Fitting a nanobody to a mycobacterial Sushi domain-containing protein

This site on a Sushi domain-containing protein from Mycobacteriaceae poses a problem of mixed chemistry. Acidic side chains lie among aromatic rings, an arginine and short strands, so a binder must accommodate charges, nonpolar surfaces and backbone groups together. All structures and binding outcomes here are computed by a model, not measured.

The target sequence is MLAETYGVRHFGTPSGNIFCTIDNEWPKPSVRCDLNKATFTPPPRPTRDCYGVWGRSVTMTIGENPAFRCISDSAGGENLFVLKYGDDTKVGPFQCSSRNDGITCVDTTSSRGFRLAQQSYEFLH

The starting nanobody sequence is QVQLVESGGGLVQAGGTLKLSCAASGSIASLDLLAWYRQAPGKQRELVASIKSDGAAYYADSVKGRFTISKDNAENTLYLRMNSLKPEDTAVYYCKARRRRSRRIYQYWGQGTQVTVSS

Predicted complex (target, then binder):
Amino acid sequence: MLAETYGVRHFGTPSGNIFCTIDNEWPKPSVRCDLNKATFTPPPRPTRDCYGVWGRSVTMTIGENPAFRCISDSAGGENLFVLKYGDDTKVGPFQCSSRNDGITCVDTTSSRGFRLAQQSYEFLH
Amino acid sequence: QVQLVESGGGLVQAGGTLKLSCAASGSIASLDLLAWYRQAPGKQRELVASIKSDGAAYYADSVKGRFTISKDNAENTLYLRMNSLKPEDTAVYYCKARRRRSRRIYQYWGQGTQVTVSS
């Protein structure tokens, strides 16, 4: 497992469908994961202030619940570190795990988190 | 692409003051975040302070109230003013910059400057 206390870790899944960033260089640590392709039904699009792509990005900040994010910066990750199936990576309080059923990122101080895959998502409490 | 060179380190008595500088080879105004890290022998590298393009600053708890991060966009230089230095502040101090282009984050590191605080 790759682990650091501080810094920014940018990585993707082996399939290339999901790419994530853990950021612990600014108050409050956060993680964001984006999907290129998704077939699941996301929560309803916000009625205000969402002019970009919905249902393709989940963000979580320390001490808060995960949530989908409206994005306009969906460029894929070239030259990304690939987090192989079975491997984990951690920066500060956030740990992400790559498995066949998707990427799971957890706030290790609260056990809140999310799992993302092309066909499904799950928020962990 | 961005070269960073630290200076201003040295030997200082406990309670003393040092000012570190980090000269960048290009414009720092467009950089997403600039930071100082430090690494003591046998320890993991740790964040000391960071500053965003708009001037907002963040400090590790161990240095709050004693250290001040600042930058000068015209001179493309990042600073760390260290007051009330303690022996536990002894470390190599590294300048770091990052540039965000869409989803990508490019990171640049200096070579480091030694700070030694004697009791």

Residues are numbered sequentially along each chain, not by an antibody scheme. Every substitution is in the binder, and each mutant is made from and compared with the parent, the best design so far.

In the binder's CDR3 loop, I105 rests against the target's V8. How does I105R alter recognition of the target? Predicted recognition worsens greatly, and the parent stays. The model finds no reliable placement for the mutant. A long, charged side chain is probably a poor replacement for a compact hydrocarbon beside valine.

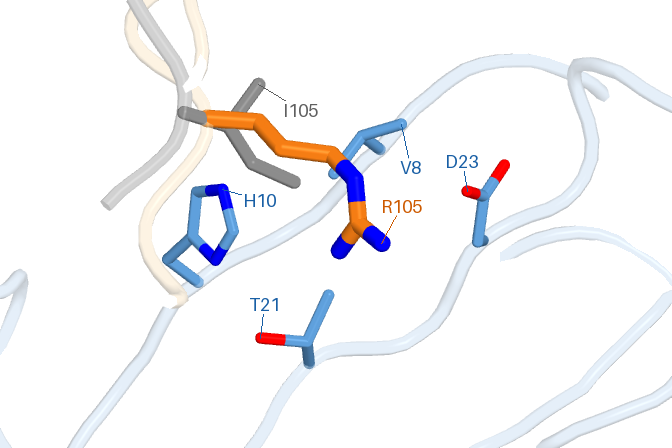
I105R near the target's V8, H10, T21 and D23, with the old side chain gray, the new one orange and target residues blue. Here and below, any dashes link polar atoms that lie close in one sampled model; only those that persist from model to model count as bonds in the text.

S50, in CDR2, hydrogen-bonds to the backbone of the target's E25. Would S50N hurt how the binder sticks? No, it is predicted to help greatly, and this mutant becomes the parent. Asparagine bonds to the backbone of the target's W26 instead and lies against that residue, while the binder's K52 gains contact with target P27. The longer amide seems to supply both a hydrogen bond and a closer fit to the tryptophan.

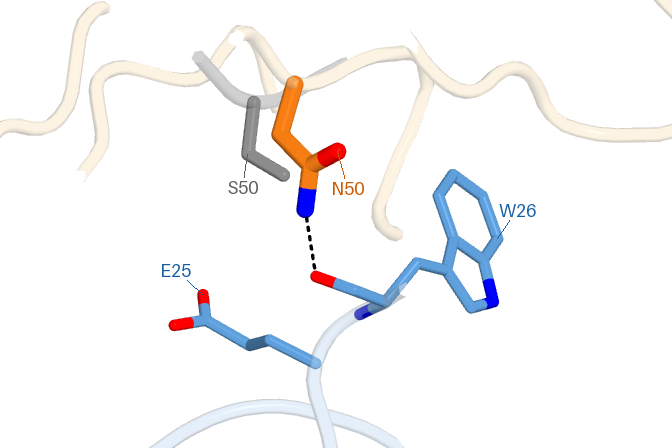
S50N beside the target's E25 and W26.

Y58, in CDR2, lies against the target's W26 and P27, while R98, in CDR3, forms salt bridges with its D23 and E25. With Y58T and R98I, would the complex be more or less stable? Much less stable, the model predicts, so the parent stays. No dependable arrangement emerges. Losing either the aromatic ring or the charge pairing could be responsible, and this mutant cannot separate them.

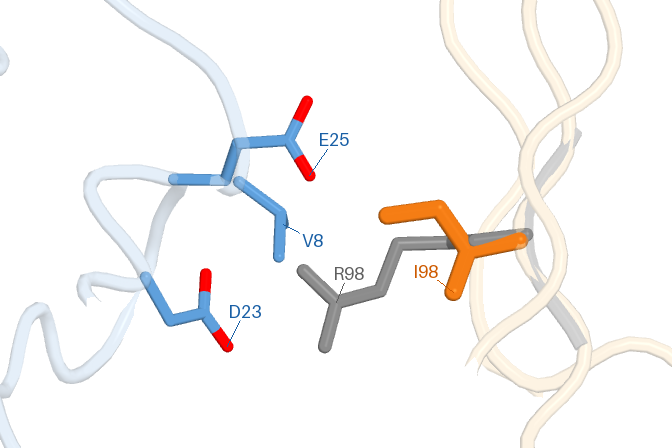
R98I, with the mutant laid onto the parent's pose, near the target's V8, D23 and E25.

The binder's I105 now touches target V8 and hydrogen-bonds through its backbone to target H10. How should I105S rank against the parent? Far below it in predicted binding, and it is dropped. The model cannot settle on a bound position. Serine is small and uncharged, yet fares as poorly as arginine, which suggests that this position needs nonpolar bulk.

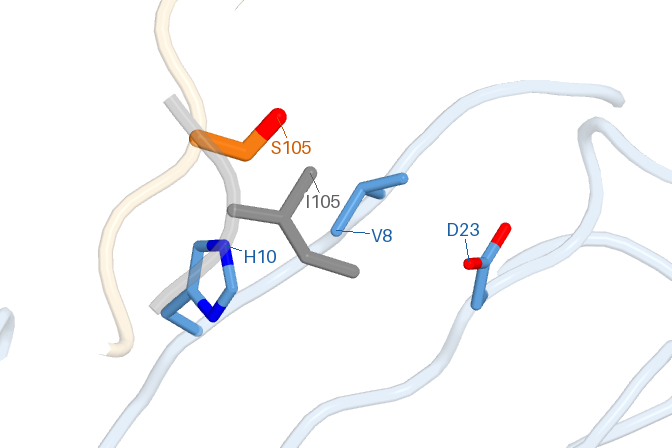
I105S near the target's V8, H10 and D23.

R104, in CDR3, hydrogen-bonds to the backbone of the target's E78. What does R104I do to recognition? Predicted recognition improves, and the substitution is carried forward. Isoleucine gives up that bond and settles against the target's H10 and F19, whose rings probably reward a hydrocarbon neighbour. In the binder's framework, A60 gains contact with target W26, and Q44 bonds to the backbone of target A3.

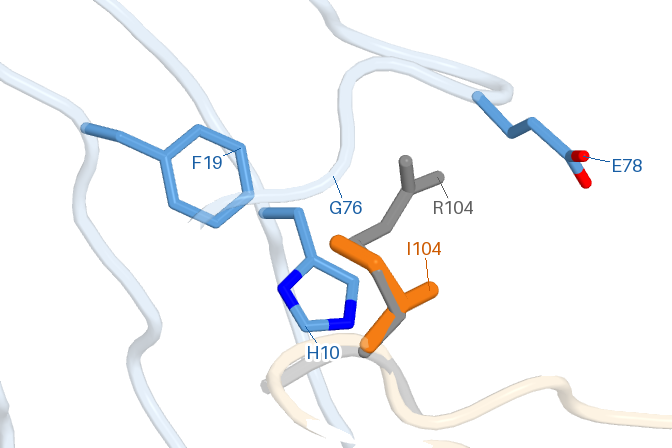
R104I among the target's H10, F19, G76 and E78.

S30, in CDR1, has no lasting contact with the target. Would S30G weaken binding? No real effect is predicted, and the parent stays. Glycine makes no steady contact either. The bond from binder Q44 to target A3 disappears, so it probably contributes little.

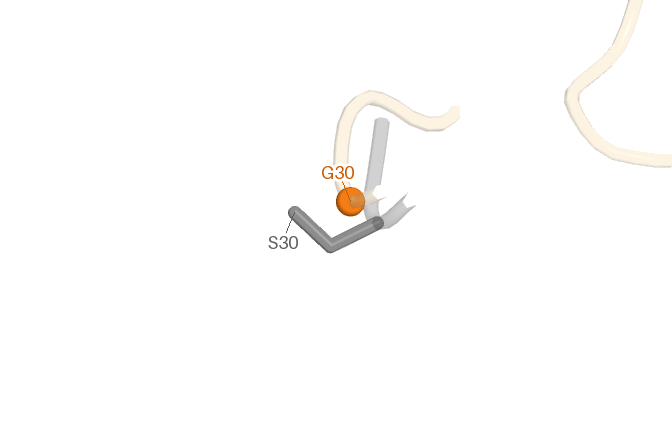
S30G, with no target residue close enough to be drawn.

R103, in CDR3, lies against the target's F19 and R32, bonds to their backbones and to T21, and forms a salt bridge with D34. Binder I105 touches target V8 and H10. Would R103D with I105F make the complex more or less stable? Much less stable by prediction, and neither is kept. Aspartate pairs with the target's R32 and R69, but loses the F19, T21 and D34 contacts and sits near the like-charged D73. Phenylalanine keeps the isoleucine's contacts and adds target T21. Position 103 is thus the likelier culprit, though the pair cannot establish that.

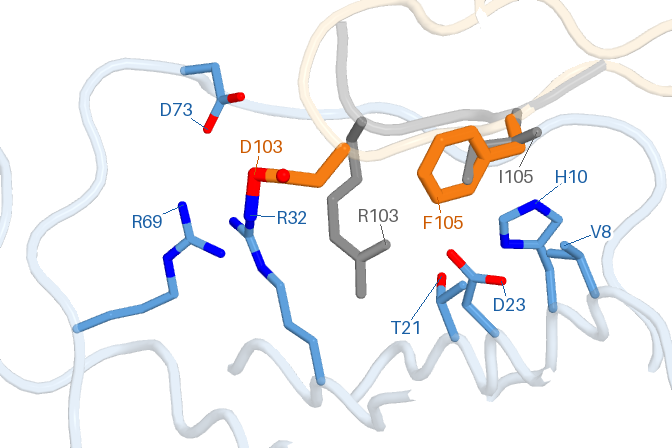
R103D and I105F among the target's V8, H10, T21, D23, R32, R69 and D73.

A57, in CDR2, makes no steady contact with the target. Where should A57T rank? Below the parent in predicted binding, so alanine stays. Threonine only grazes the target's W26, and the contacts do not explain the decline. A branched side chain might disturb the neighbouring binder residue Y58, but that is conjecture.

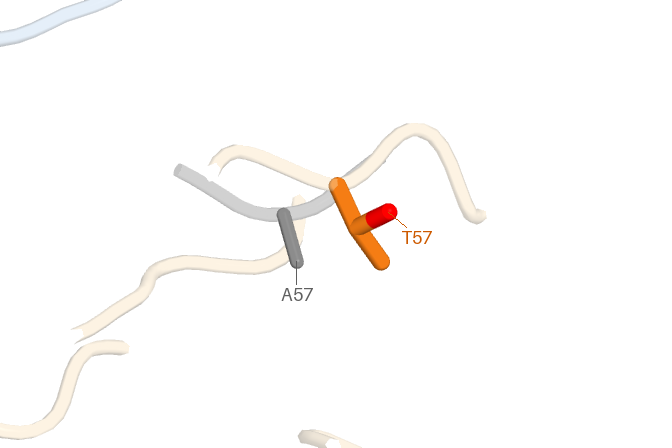
A57T, with no target residue close enough to be drawn.

The binder's N50 touches target W26 and bonds to its backbone, while S102, in CDR3, brushes target D73 and S74. How do N50S and S102G alter recognition? Predicted recognition worsens, and the parent stays. Serine still touches W26, but its hydrogen bond returns to the backbone of target E25, and glycine only skims D73. Binder L47 and A60 lose W26 as K52 and A56 gain it. The decline agrees with the earlier preference for asparagine, although the glycine may contribute.

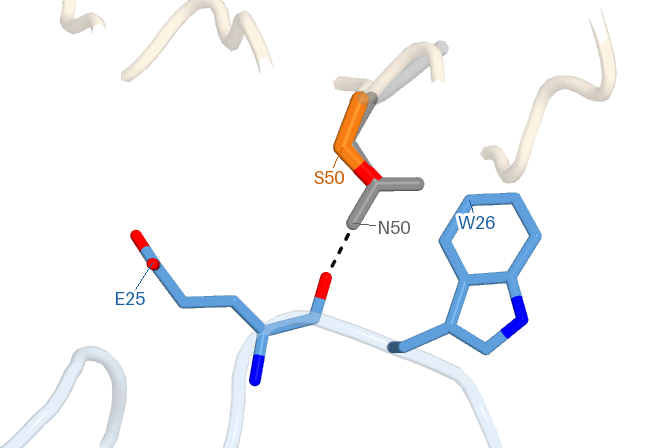
N50S beside the target's E25 and W26.

Binder Y58 rests on target W26 and P27, and binder R103 engages target F19, T21, R32 and D34. Would Y58I with R103K hurt binding? Yes, it is predicted to hurt badly, and both are discarded. Isoleucine keeps W26 but loses P27. Lysine retains the D34 salt bridge, yet leaves F19 and T21 for the target loop from D73 to G76. Conserving charge and nonpolar character is apparently not enough, though either substitution could account for the loss.

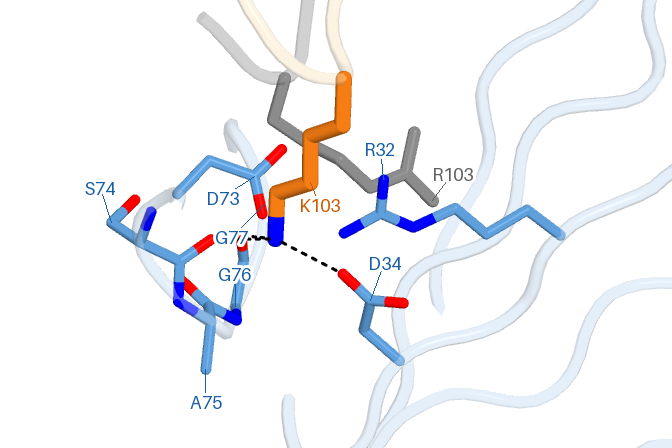
R103K among the target's R32, D34 and D73 through G77.

Y106, in CDR3, only brushes the target's N79. With Y106E, would the complex be more or less stable? It is predicted to be about equally stable, and the parent stays. Glutamate finds no lasting partner. This side chain seems peripheral enough to tolerate a large chemical change.

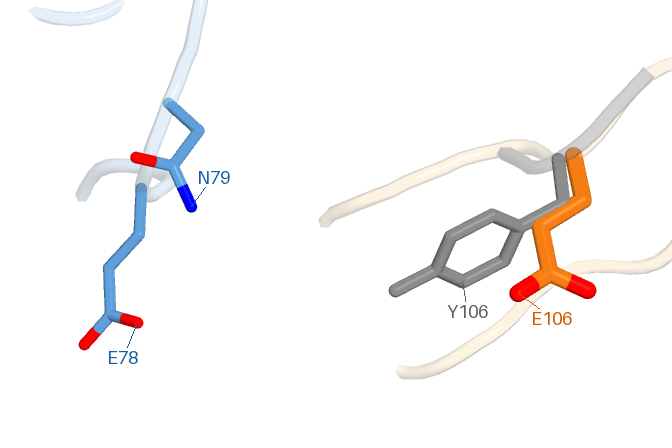
Y106E near the target's E78 and N79.

In the binder's CDR1, D32 has no steady target contact, and L33 lightly touches target E25 and W26. How should the D32E and L33S mutant rank? Above the parent in predicted binding, and both are carried forward. Glutamate remains out of contact, and serine just grazes E25. Elsewhere, binder K52 gains a hydrogen bond to the backbone of target W26, and binder R100 no longer sits close to the like-charged target R32. The benefit may therefore be indirect, and neither substitution can be credited alone.

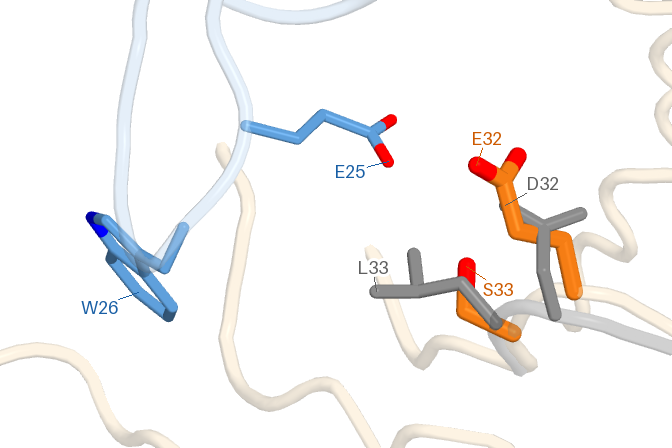
L33S and D32E, with the target's E25 and W26.

In this parent, Y58 still meets target W26 and P27, and R103 still meets target F19, T21, R32 and D34. How do Y58V and R103D affect recognition? Predicted recognition worsens sharply, and neither is kept. The model offers no trustworthy complex to inspect. Removing a ring and reversing a charge plausibly weakens separate parts of the interface, but their shares are unknown.

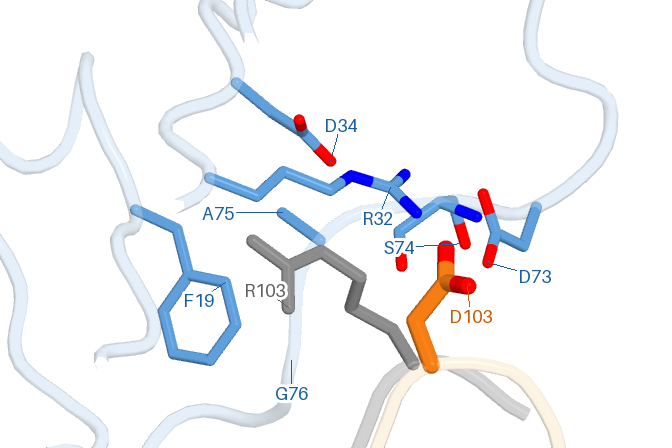
R103D, with the mutant laid onto the parent's pose, near the target's F19, R32, D34 and D73 through G76.

Binder R103 pairs with target D34 and touches F19 and T21, but also sits close to the positive charge of target R32. Would R103D alone hurt? Yes, a large loss of binding is predicted, and arginine stays. Aspartate forms a salt bridge with R32 but gives up D34, T21 and F19, and binder I104 also loses F19. Arginine's reach and broad hydrogen-bonding head probably outweigh the nearby repulsion. This substitution could by itself explain both double mutants that contain it, leaving I105F unjudged.

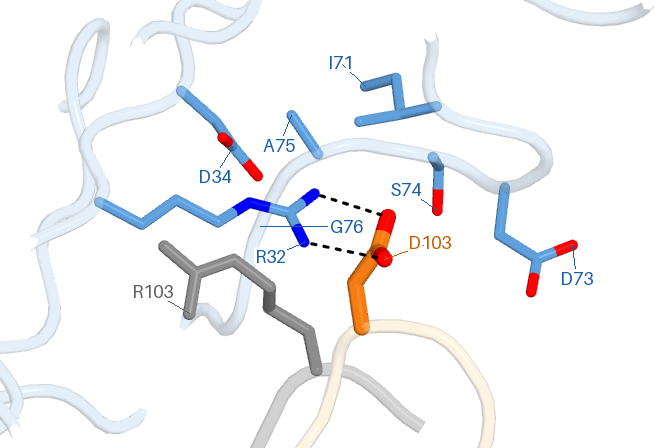
R103D among the target's R32, D34, I71 and D73 through G76.

The ring of binder Y58 spans the target's W26 and P27. With Y58L alone, would the complex be more or less stable? Much less stable in the model, so tyrosine stays. Leucine touches W26 but misses P27, and the backbone contacts from binder N50 to target W26 and from binder Y37 to target G7 vanish. Aromatic rings stack well against proline, and a broad, flat face is probably what leucine lacks, as do the threonine, isoleucine and valine tried here in pairs.

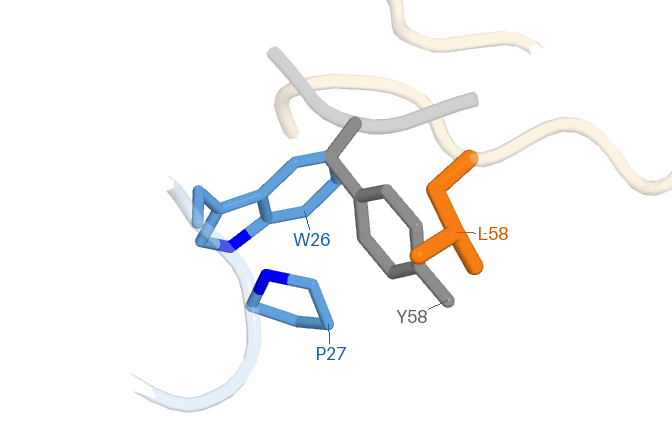
Y58L beside the target's W26 and P27.

Binder N50 lies against target W26 and hydrogen-bonds to its backbone. Where should N50A rank? Far below the parent in predicted binding, and it is set aside. Alanine cannot make that side-chain bond and hardly reaches W26, and binder K52 loses its own bond to the same residue. Together with the serine results, this suggests that both the length and the polarity of asparagine matter.

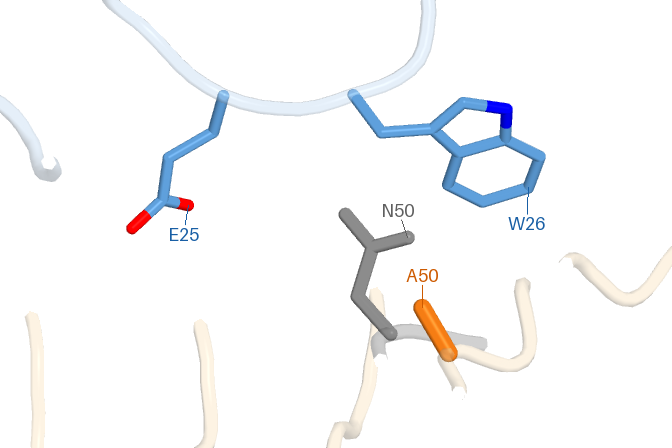
N50A beside the target's E25 and W26.

Binder I105 touches target V8 and H10 and bonds to H10 through its backbone. How does I105R alter recognition in the present parent? Predicted recognition again worsens greatly, and isoleucine stays. This time the mutant is placed on the target, keeping those contacts and adding a salt bridge with target D23. However, binder Y37, A60 and R103 each lose an interaction. Arginine may fit only at its neighbours' expense, and the new salt bridge evidently does not compensate.

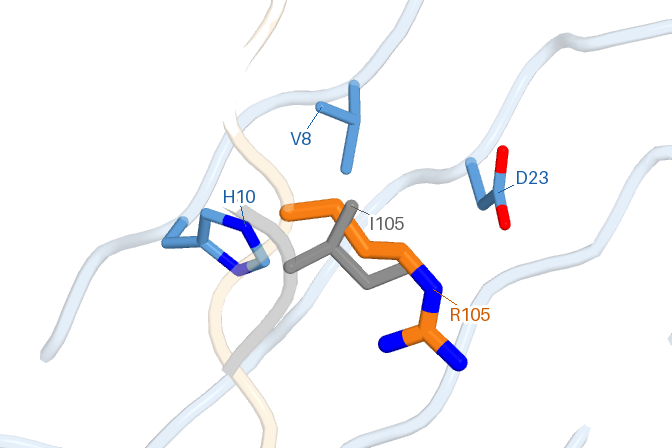
I105R near the target's V8, H10 and D23.

The best design overall carries D32E, L33S, S50N and R104I. It is predicted to bind far better than the starting nanobody, with a confidently modelled interface.

Its sequence is QVQLVESGGGLVQAGGTLKLSCAASGSIASLESLAWYRQAPGKQRELVANIKSDGAAYYADSVKGRFTISKDNAENTLYLRMNSLKPEDTAVYYCKARRRRSRIIYQYWGQGTQVTVSS

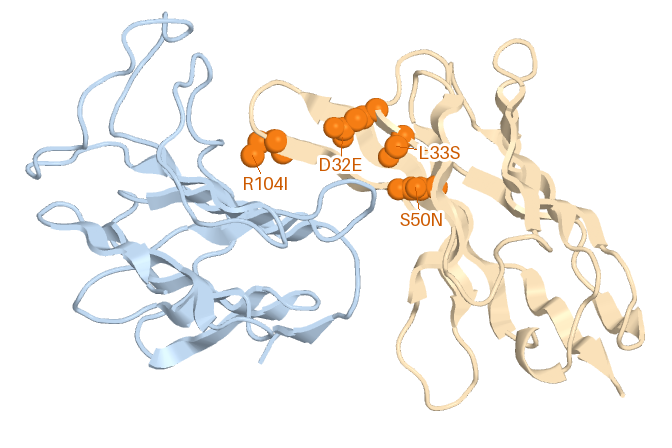
The whole final complex, with the target pale blue, the binder pale orange and side chains that differ from the start as orange spheres.

The predictions favor a binder that surrounds the target's W26 and P27, with an aromatic ring at position 58 and asparagine at 50 to reach the backbone. They favor arginine at 103 to engage target F19, T21, R32 and D34, followed by nonpolar side chains at 104 and 105, isoleucine being the best seen, against target F19, H10 and V8. Binder K96 and R98 pair with the acidic E25 and D23 of the target, and framework residues Y37, E46 and L47 cover its Y6, although none of these is tested alone. Binder positions 30 and 106 tolerate the changes tried. The predictions argue against an aliphatic replacement at 58, a shorter side chain at 50, threonine at 57, and serine or arginine at 105. Above all, they discourage trading a well-fitted residue for a new salt bridge, as with aspartate at 103 or arginine at 105.